The target is an anti-sigma factor antagonist from Oscillatoriales.

Target sequence: MYASITDRGLVTVIRPRGEINASNAAAFQDQLTDTVASASNSRVVVDMDQVESLDSSGLMALVSGHSLAVRQGCEFGVCSVSPSIRIIFEISQLDRVFKIYGSPADVTAAIA

Starting minibinder: SLRRLRRRLRRAVGDPRRFFRIARRIVERRAERNGRDRRVVRAGARFIRESRDAERHREFFRVAARIYEGVVERQ

Predicted starting complex, target first:
């Protein structure tokens, strides 16, 4: 298992660790899309707190998860985005596509 | 402004040389502001450097721009 997964009622949190790059992005994408497929009617959030770096392969994995979530009517977002990861989202324009929360707690609060 | 640079970046998605030139300016502008953090500058520069050489990185940016502007084509 590449990332840990926590189900908090209507929110499923995925916590990848370390670098997400060409060497591991396919495995991350598979895990992410499987999680999204299993989480119908809930919100999926990728917690980036333990992510050290992210390249275009990792970004594509996130895009694939988002696309599947949209098809299923599932909310998809990210949280705990460091300034280093945020600049990558800004360059790729994905900060205008994903909902970005401060922390996992902010995601559960937004559901109420 | 960063908003104008980001708009120009989106419009440049079909022209890789212009795209990465604008992306570098965005990283530089972030470095000039009060929140400038050497880790942010290094992460931005690394991402740009690694993205210049690969067709998959240019294809990614084209896909990302389409998602931003309209996912309707896929629905």

All structures and binding changes here are computational predictions, not measurements.

## Candidate 1: G44->Q

Replacing G44 with glutamine in the binder's third helix is predicted to impair binding. The glycine only grazes target I87 and I91, and with glutamine the binder cannot be placed reliably. There may be too little room for a side chain beside these isoleucines. The starting design stays.

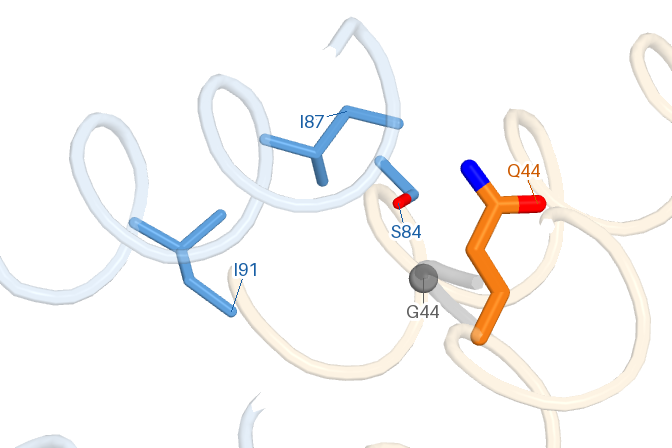
G44->Q is shown with the old residue in gray, the new one in orange, and target S84, I87 and I91 in blue. Each close-up shows one of several predicted models, with close polar atoms joined by dashes; the description keeps to bonds found in a majority of the models.

## Candidate 2: R10->Y

R10->Y, in the binder's first helix, scores about level with the starting design. Arginine and tyrosine both just brush target Q93, which suggests that neither the charge nor the ring contributes much here. R10 is retained.

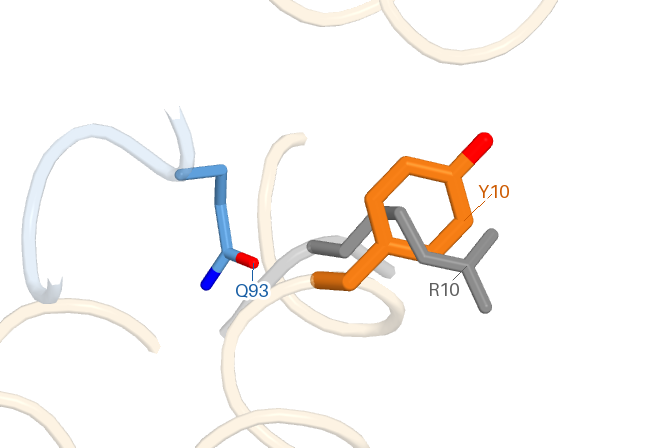
R10->Y is shown beside target Q93.

## Candidate 3: A64->I, R66->M, V72->L

Together, A64->I and R66->M in the binder's fourth helix and V72->L in its tail loop are predicted to improve binding. Where alanine only skims target S92 and L94, the larger isoleucine rests against S92. Binder positions 66 and 72 make no lasting contact before or after. Nearby, binder Y68 gains packing with target Q93 and loses it with R96, while binder F60 and F61 leave target S92. All three replacements are carried forward.

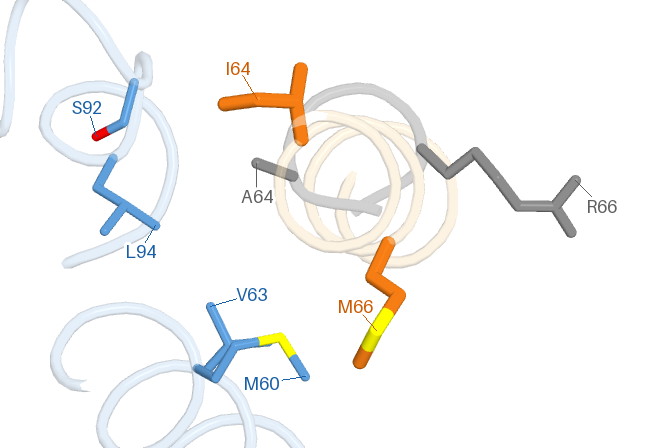
A64->I and R66->M are shown with target M60, V63, S92 and L94.

## Candidate 4: I64->A

The reversal I64->A, with binder M66 and L72 left in place, scores below the best design so far. It removes the side chain that meets target S92, and the binder's placement becomes uncertain. This isolates a contribution from isoleucine, probably through filling space that alanine cannot reach. I64 stays.

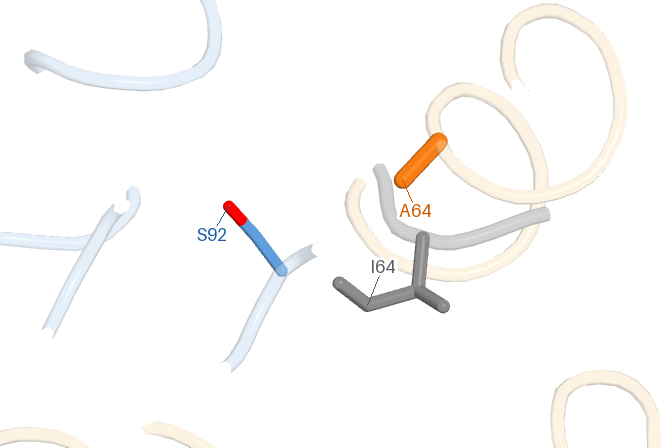
I64->A is shown next to target S92.

## Candidate 5: R10->Y, A43->P, F47->V

Combining R10->Y with A43->P and F47->V in the binder's third helix is predicted to diminish binding sharply. Beforehand, R10 lies near target R96, A43 sits against target S84, and F47 spans target D55, S56, L59, I88 and I91. No dependable complex emerges afterward. Proline may distort the helix, and valine offers much less hydrophobic surface than phenylalanine, but their effects cannot be separated. None of the three is kept.

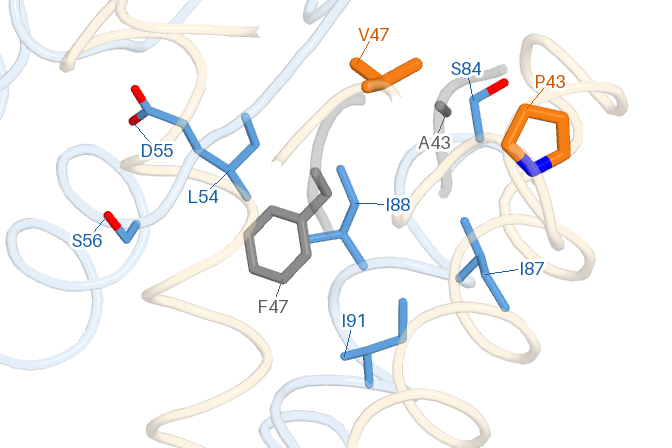
F47->V and A43->P are laid onto the earlier pose, near target D55, S56, S84, I88 and I91.

## Candidate 6: A43->L

On its own, A43->L scores far below the best design so far. The binder's small alanine fits against S84 on a target helix, whereas the leucine variant has no clear docking position. Crowding at a point of close approach is the likely cause, and A43 remains.

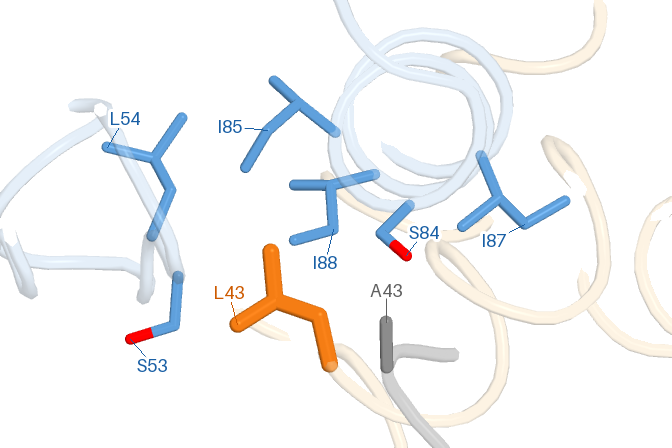
A43->L is laid onto the earlier pose, among target L54, S84, I87 and I88.

## Candidate 7: I26->V

In the binder's second helix, I26->V is predicted to impair binding. Isoleucine hardly reaches target I87, while valine lies against target E90 and I91 in a shifted pose. Binder L5 and F19 gain contacts, but binder R6 loses its salt bridge to target D95, binder L9 leaves target I91, and binder R30 approaches the similarly charged target R86. These costs seem to outweigh the new packing, and I26 is kept.

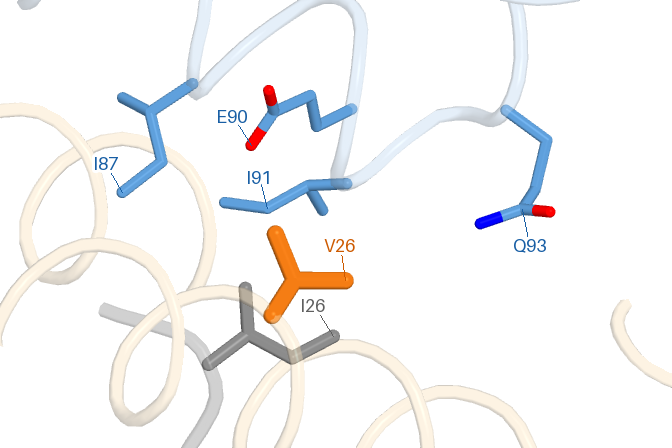
I26->V is shown with target I87, E90, I91 and Q93.

## Candidate 8: R30->L

R30->L, also in the second helix, is predicted to boost binding. Leucine preserves arginine's packing against target I87 and E90 but gives up the salt bridge to E90, which binder R33 takes over. A nonpolar side chain plausibly suits this isoleucine-rich surface better while a neighbor pairs the charge, even though binder L9, V27 and I48 lose contacts there. L30 joins the best design so far.

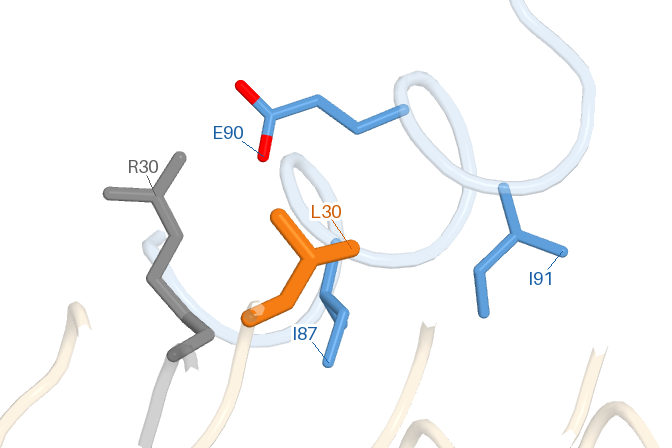
R30->L is shown against target I87, E90 and I91.

## Candidate 9: G44->V

With G44->V, the binder scores far below the best design so far. Glycine's light contact with target I87 and I91 gives way to an unresolved binding mode. Since both polar glutamine and nonpolar valine fare poorly, bulk is a likelier problem than polarity. G44 stays.

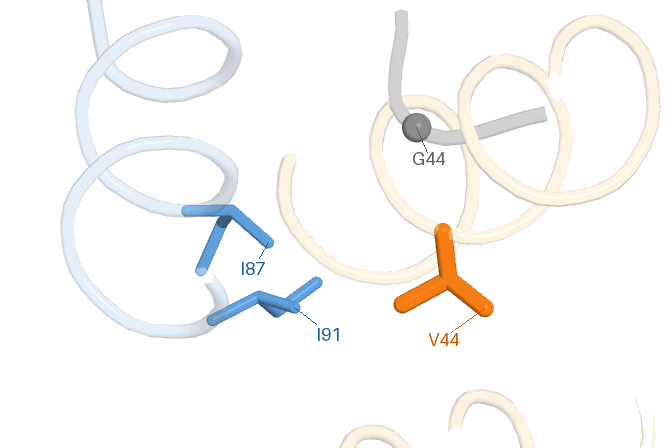
G44->V is shown facing target I87 and I91.

## Candidate 10: V63->I

V63->I, in the binder's fourth helix, is predicted to improve binding greatly. Valine reaches only target M60, while isoleucine, one carbon larger, also engages L59 and L94. Binder E59 gains hydrogen bonds to target S56 and the backbone of S57, though binder F60 leaves S56 and binder R10 and Y68 leave target Q93. Fuller coverage of the hydrophobic patch and the new hydrogen bonds probably account for the gain. I63 is carried forward.

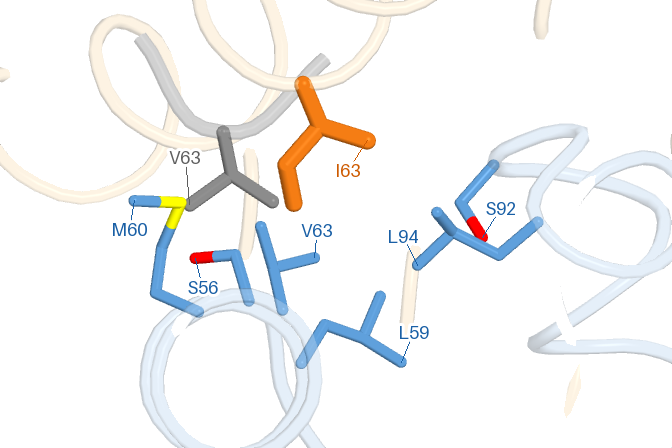
Binder V63->I is shown with target S56, L59, M60 and L94.

## Candidate 11: R56->A

Trimming binder R56 to alanine in the fourth helix is predicted to impair binding severely. The arginine residue hydrogen-bonds to target S57 and, through its backbone, to target S56. The alanine variant yields no trustworthy pose. Because alanine keeps the backbone, the loss of the long polar side chain is the likely reason. R56 is retained.

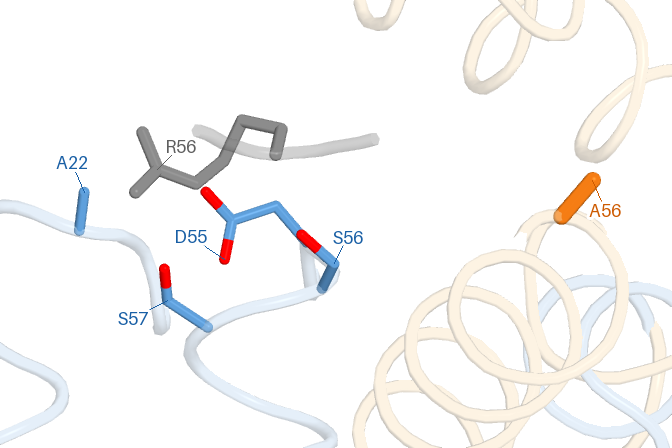
R56->A is laid onto the earlier pose, beside target A22, D55, S56 and S57.

## Candidate 12: I26->R, N34->R, R74->P

I26->R and N34->R in the binder's second helix, with R74->P in its tail, score far below the best design so far. Originally, I26 grazes target I91, N34 has no stable contact, and R74 lies along target R96 and hydrogen-bonds to its backbone. The variant's contacts are uncertain. Proline cannot donate that hydrogen bond, and a charge at position 26 may suit its nonpolar neighbor poorly, so either could contribute. All three are discarded.

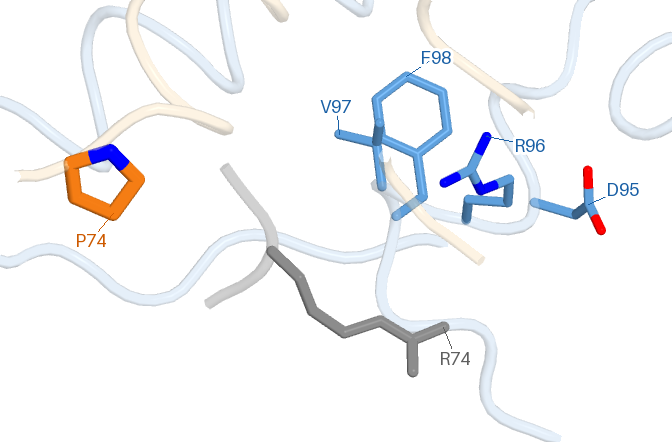
R74->P is laid onto the earlier pose, with target D95, R96, V97 and F98.

## Candidate 13: I26->Q, E50->K, R74->N

The binder replacements I26->Q, E50->K and R74->N are predicted to diminish binding greatly. Lysine might be expected to relieve the repulsion between binder E50 and target D55, yet no reliable complex is found. Asparagine may be too short to hold target R96 as arginine does, and glutamine puts a polar group near target I91. No single cause is isolated, and the set is dropped.

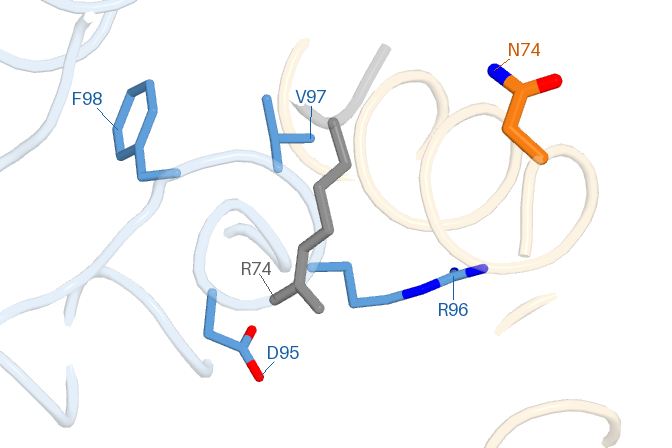
R74->N is laid onto the earlier pose, near target D95, R96, V97 and F98.

## Candidate 14: R6->A, R10->E, L72->V

A binder carrying R6->A, R10->E and L72->V scores far below the best design so far. In that design, R6 contacts target Q93 and forms a salt bridge with D95, while L72 now nestles against target V63 and V97. The variant cannot be positioned with confidence. Shortening both side chains may cost more than is gained by reversing the charge of R10 near target R96. None is adopted.

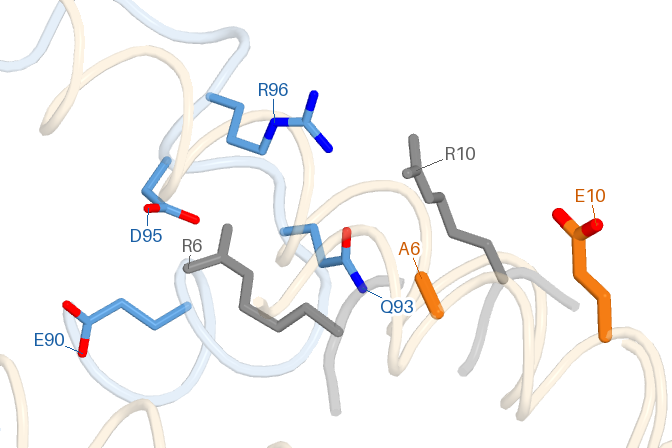
R6->A and R10->E are laid onto the earlier pose, with target E90, Q93, D95 and R96.

## Candidate 15: A45->L

A45->L, in the binder's third helix, is predicted to impair binding strongly. Neither residue touches the target consistently, so direct contacts do not explain the result. Binder E59 loses its hydrogen bonds to target S56 and S57, while binder R10, I67 and Y68 gain packing elsewhere, suggesting an indirect effect on how the helices sit. A45 stays.

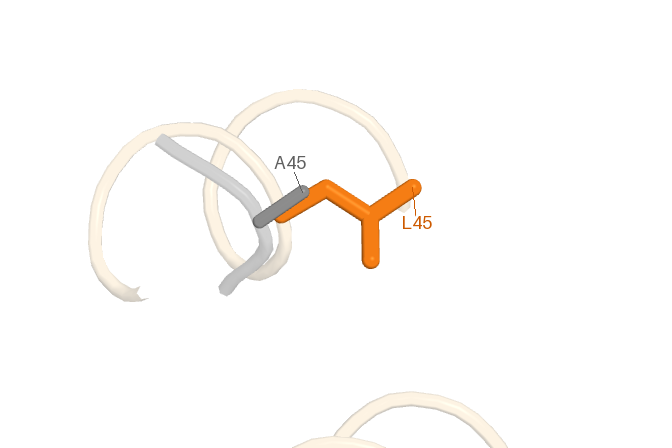
A45->L is shown with no target residue close enough to draw.

## Candidate 16: R46->M, E59->H, I64->E

Made together in the binder, R46->M, E59->H and I64->E are predicted to diminish binding. Methionine forfeits arginine's salt bridge to target E19. Histidine still hydrogen-bonds to target S56 and touches M60, but loses S57. Glutamate only brushes target S92 and Q93, where isoleucine fits closely. Binder F47 also loses target D55 and L59. New hydrogen bonds from binder R6 and E50 apparently fail to compensate, and the replacements are set aside.

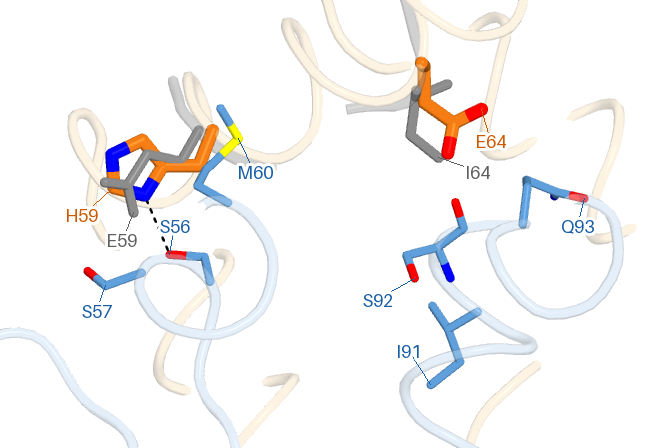
E59->H and I64->E are shown with target S56, S57, M60, S92 and Q93.

## Candidate 17: E50->Q

E50->Q, in the binder's third helix, leaves predicted binding essentially unchanged. Glutamine removes a negative charge near target D55 but makes only glancing contact with L54 and D55, so that repulsion seems to cost little. E50 is kept.

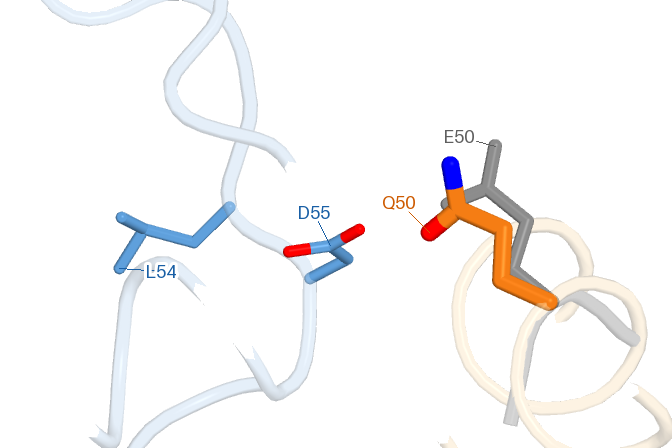
E50->Q is shown beside target L54 and D55.

## What the predictions favor

The best design overall is candidate 10, which carries R30->L, V63->I, A64->I, R66->M and V72->L and scores far above the start.

Final sequence: SLRRLRRRLRRAVGDPRRFFRIARRIVERLAERNGRDRRVVRAGARFIRESRDAERHREFFRIIAMIYEGVLERQ

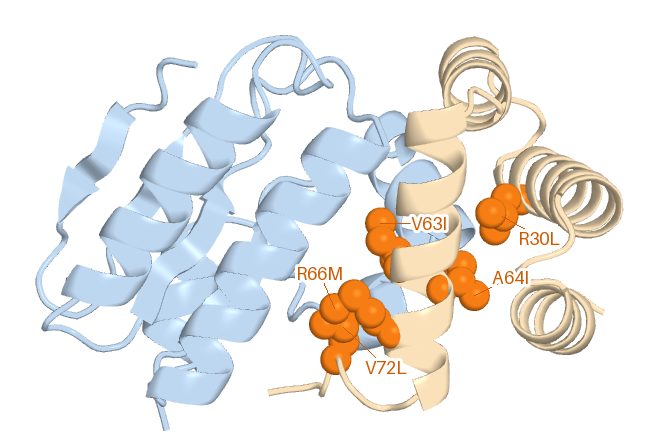
The final complex shows the target in pale blue and the binder in pale orange, with side chains that differ from the start as orange spheres.

The predictions favor well-fitted aliphatic side chains on the binder: I63 against target L59, M60 and L94, I64 against target S92 and Q93, and L30 against target I87, E90 and I91. They also favor long polar side chains that hydrogen-bond to target S56 and S57, most clearly binder R56 and probably E59. Binder F47's aromatic packing, the salt bridges of R6 and R46, and the tail contacts of L72 and R74 look worth preserving, although these positions change only in combinations.

The predictions disfavor extra bulk at binder A43 and G44, which face the target helix bearing S84, I87 and I91, and also at A45, despite its lack of steady contact. Shortening binder I26 is unfavorable too, while removing the charge at binder R10 or E50 alone makes little predicted difference.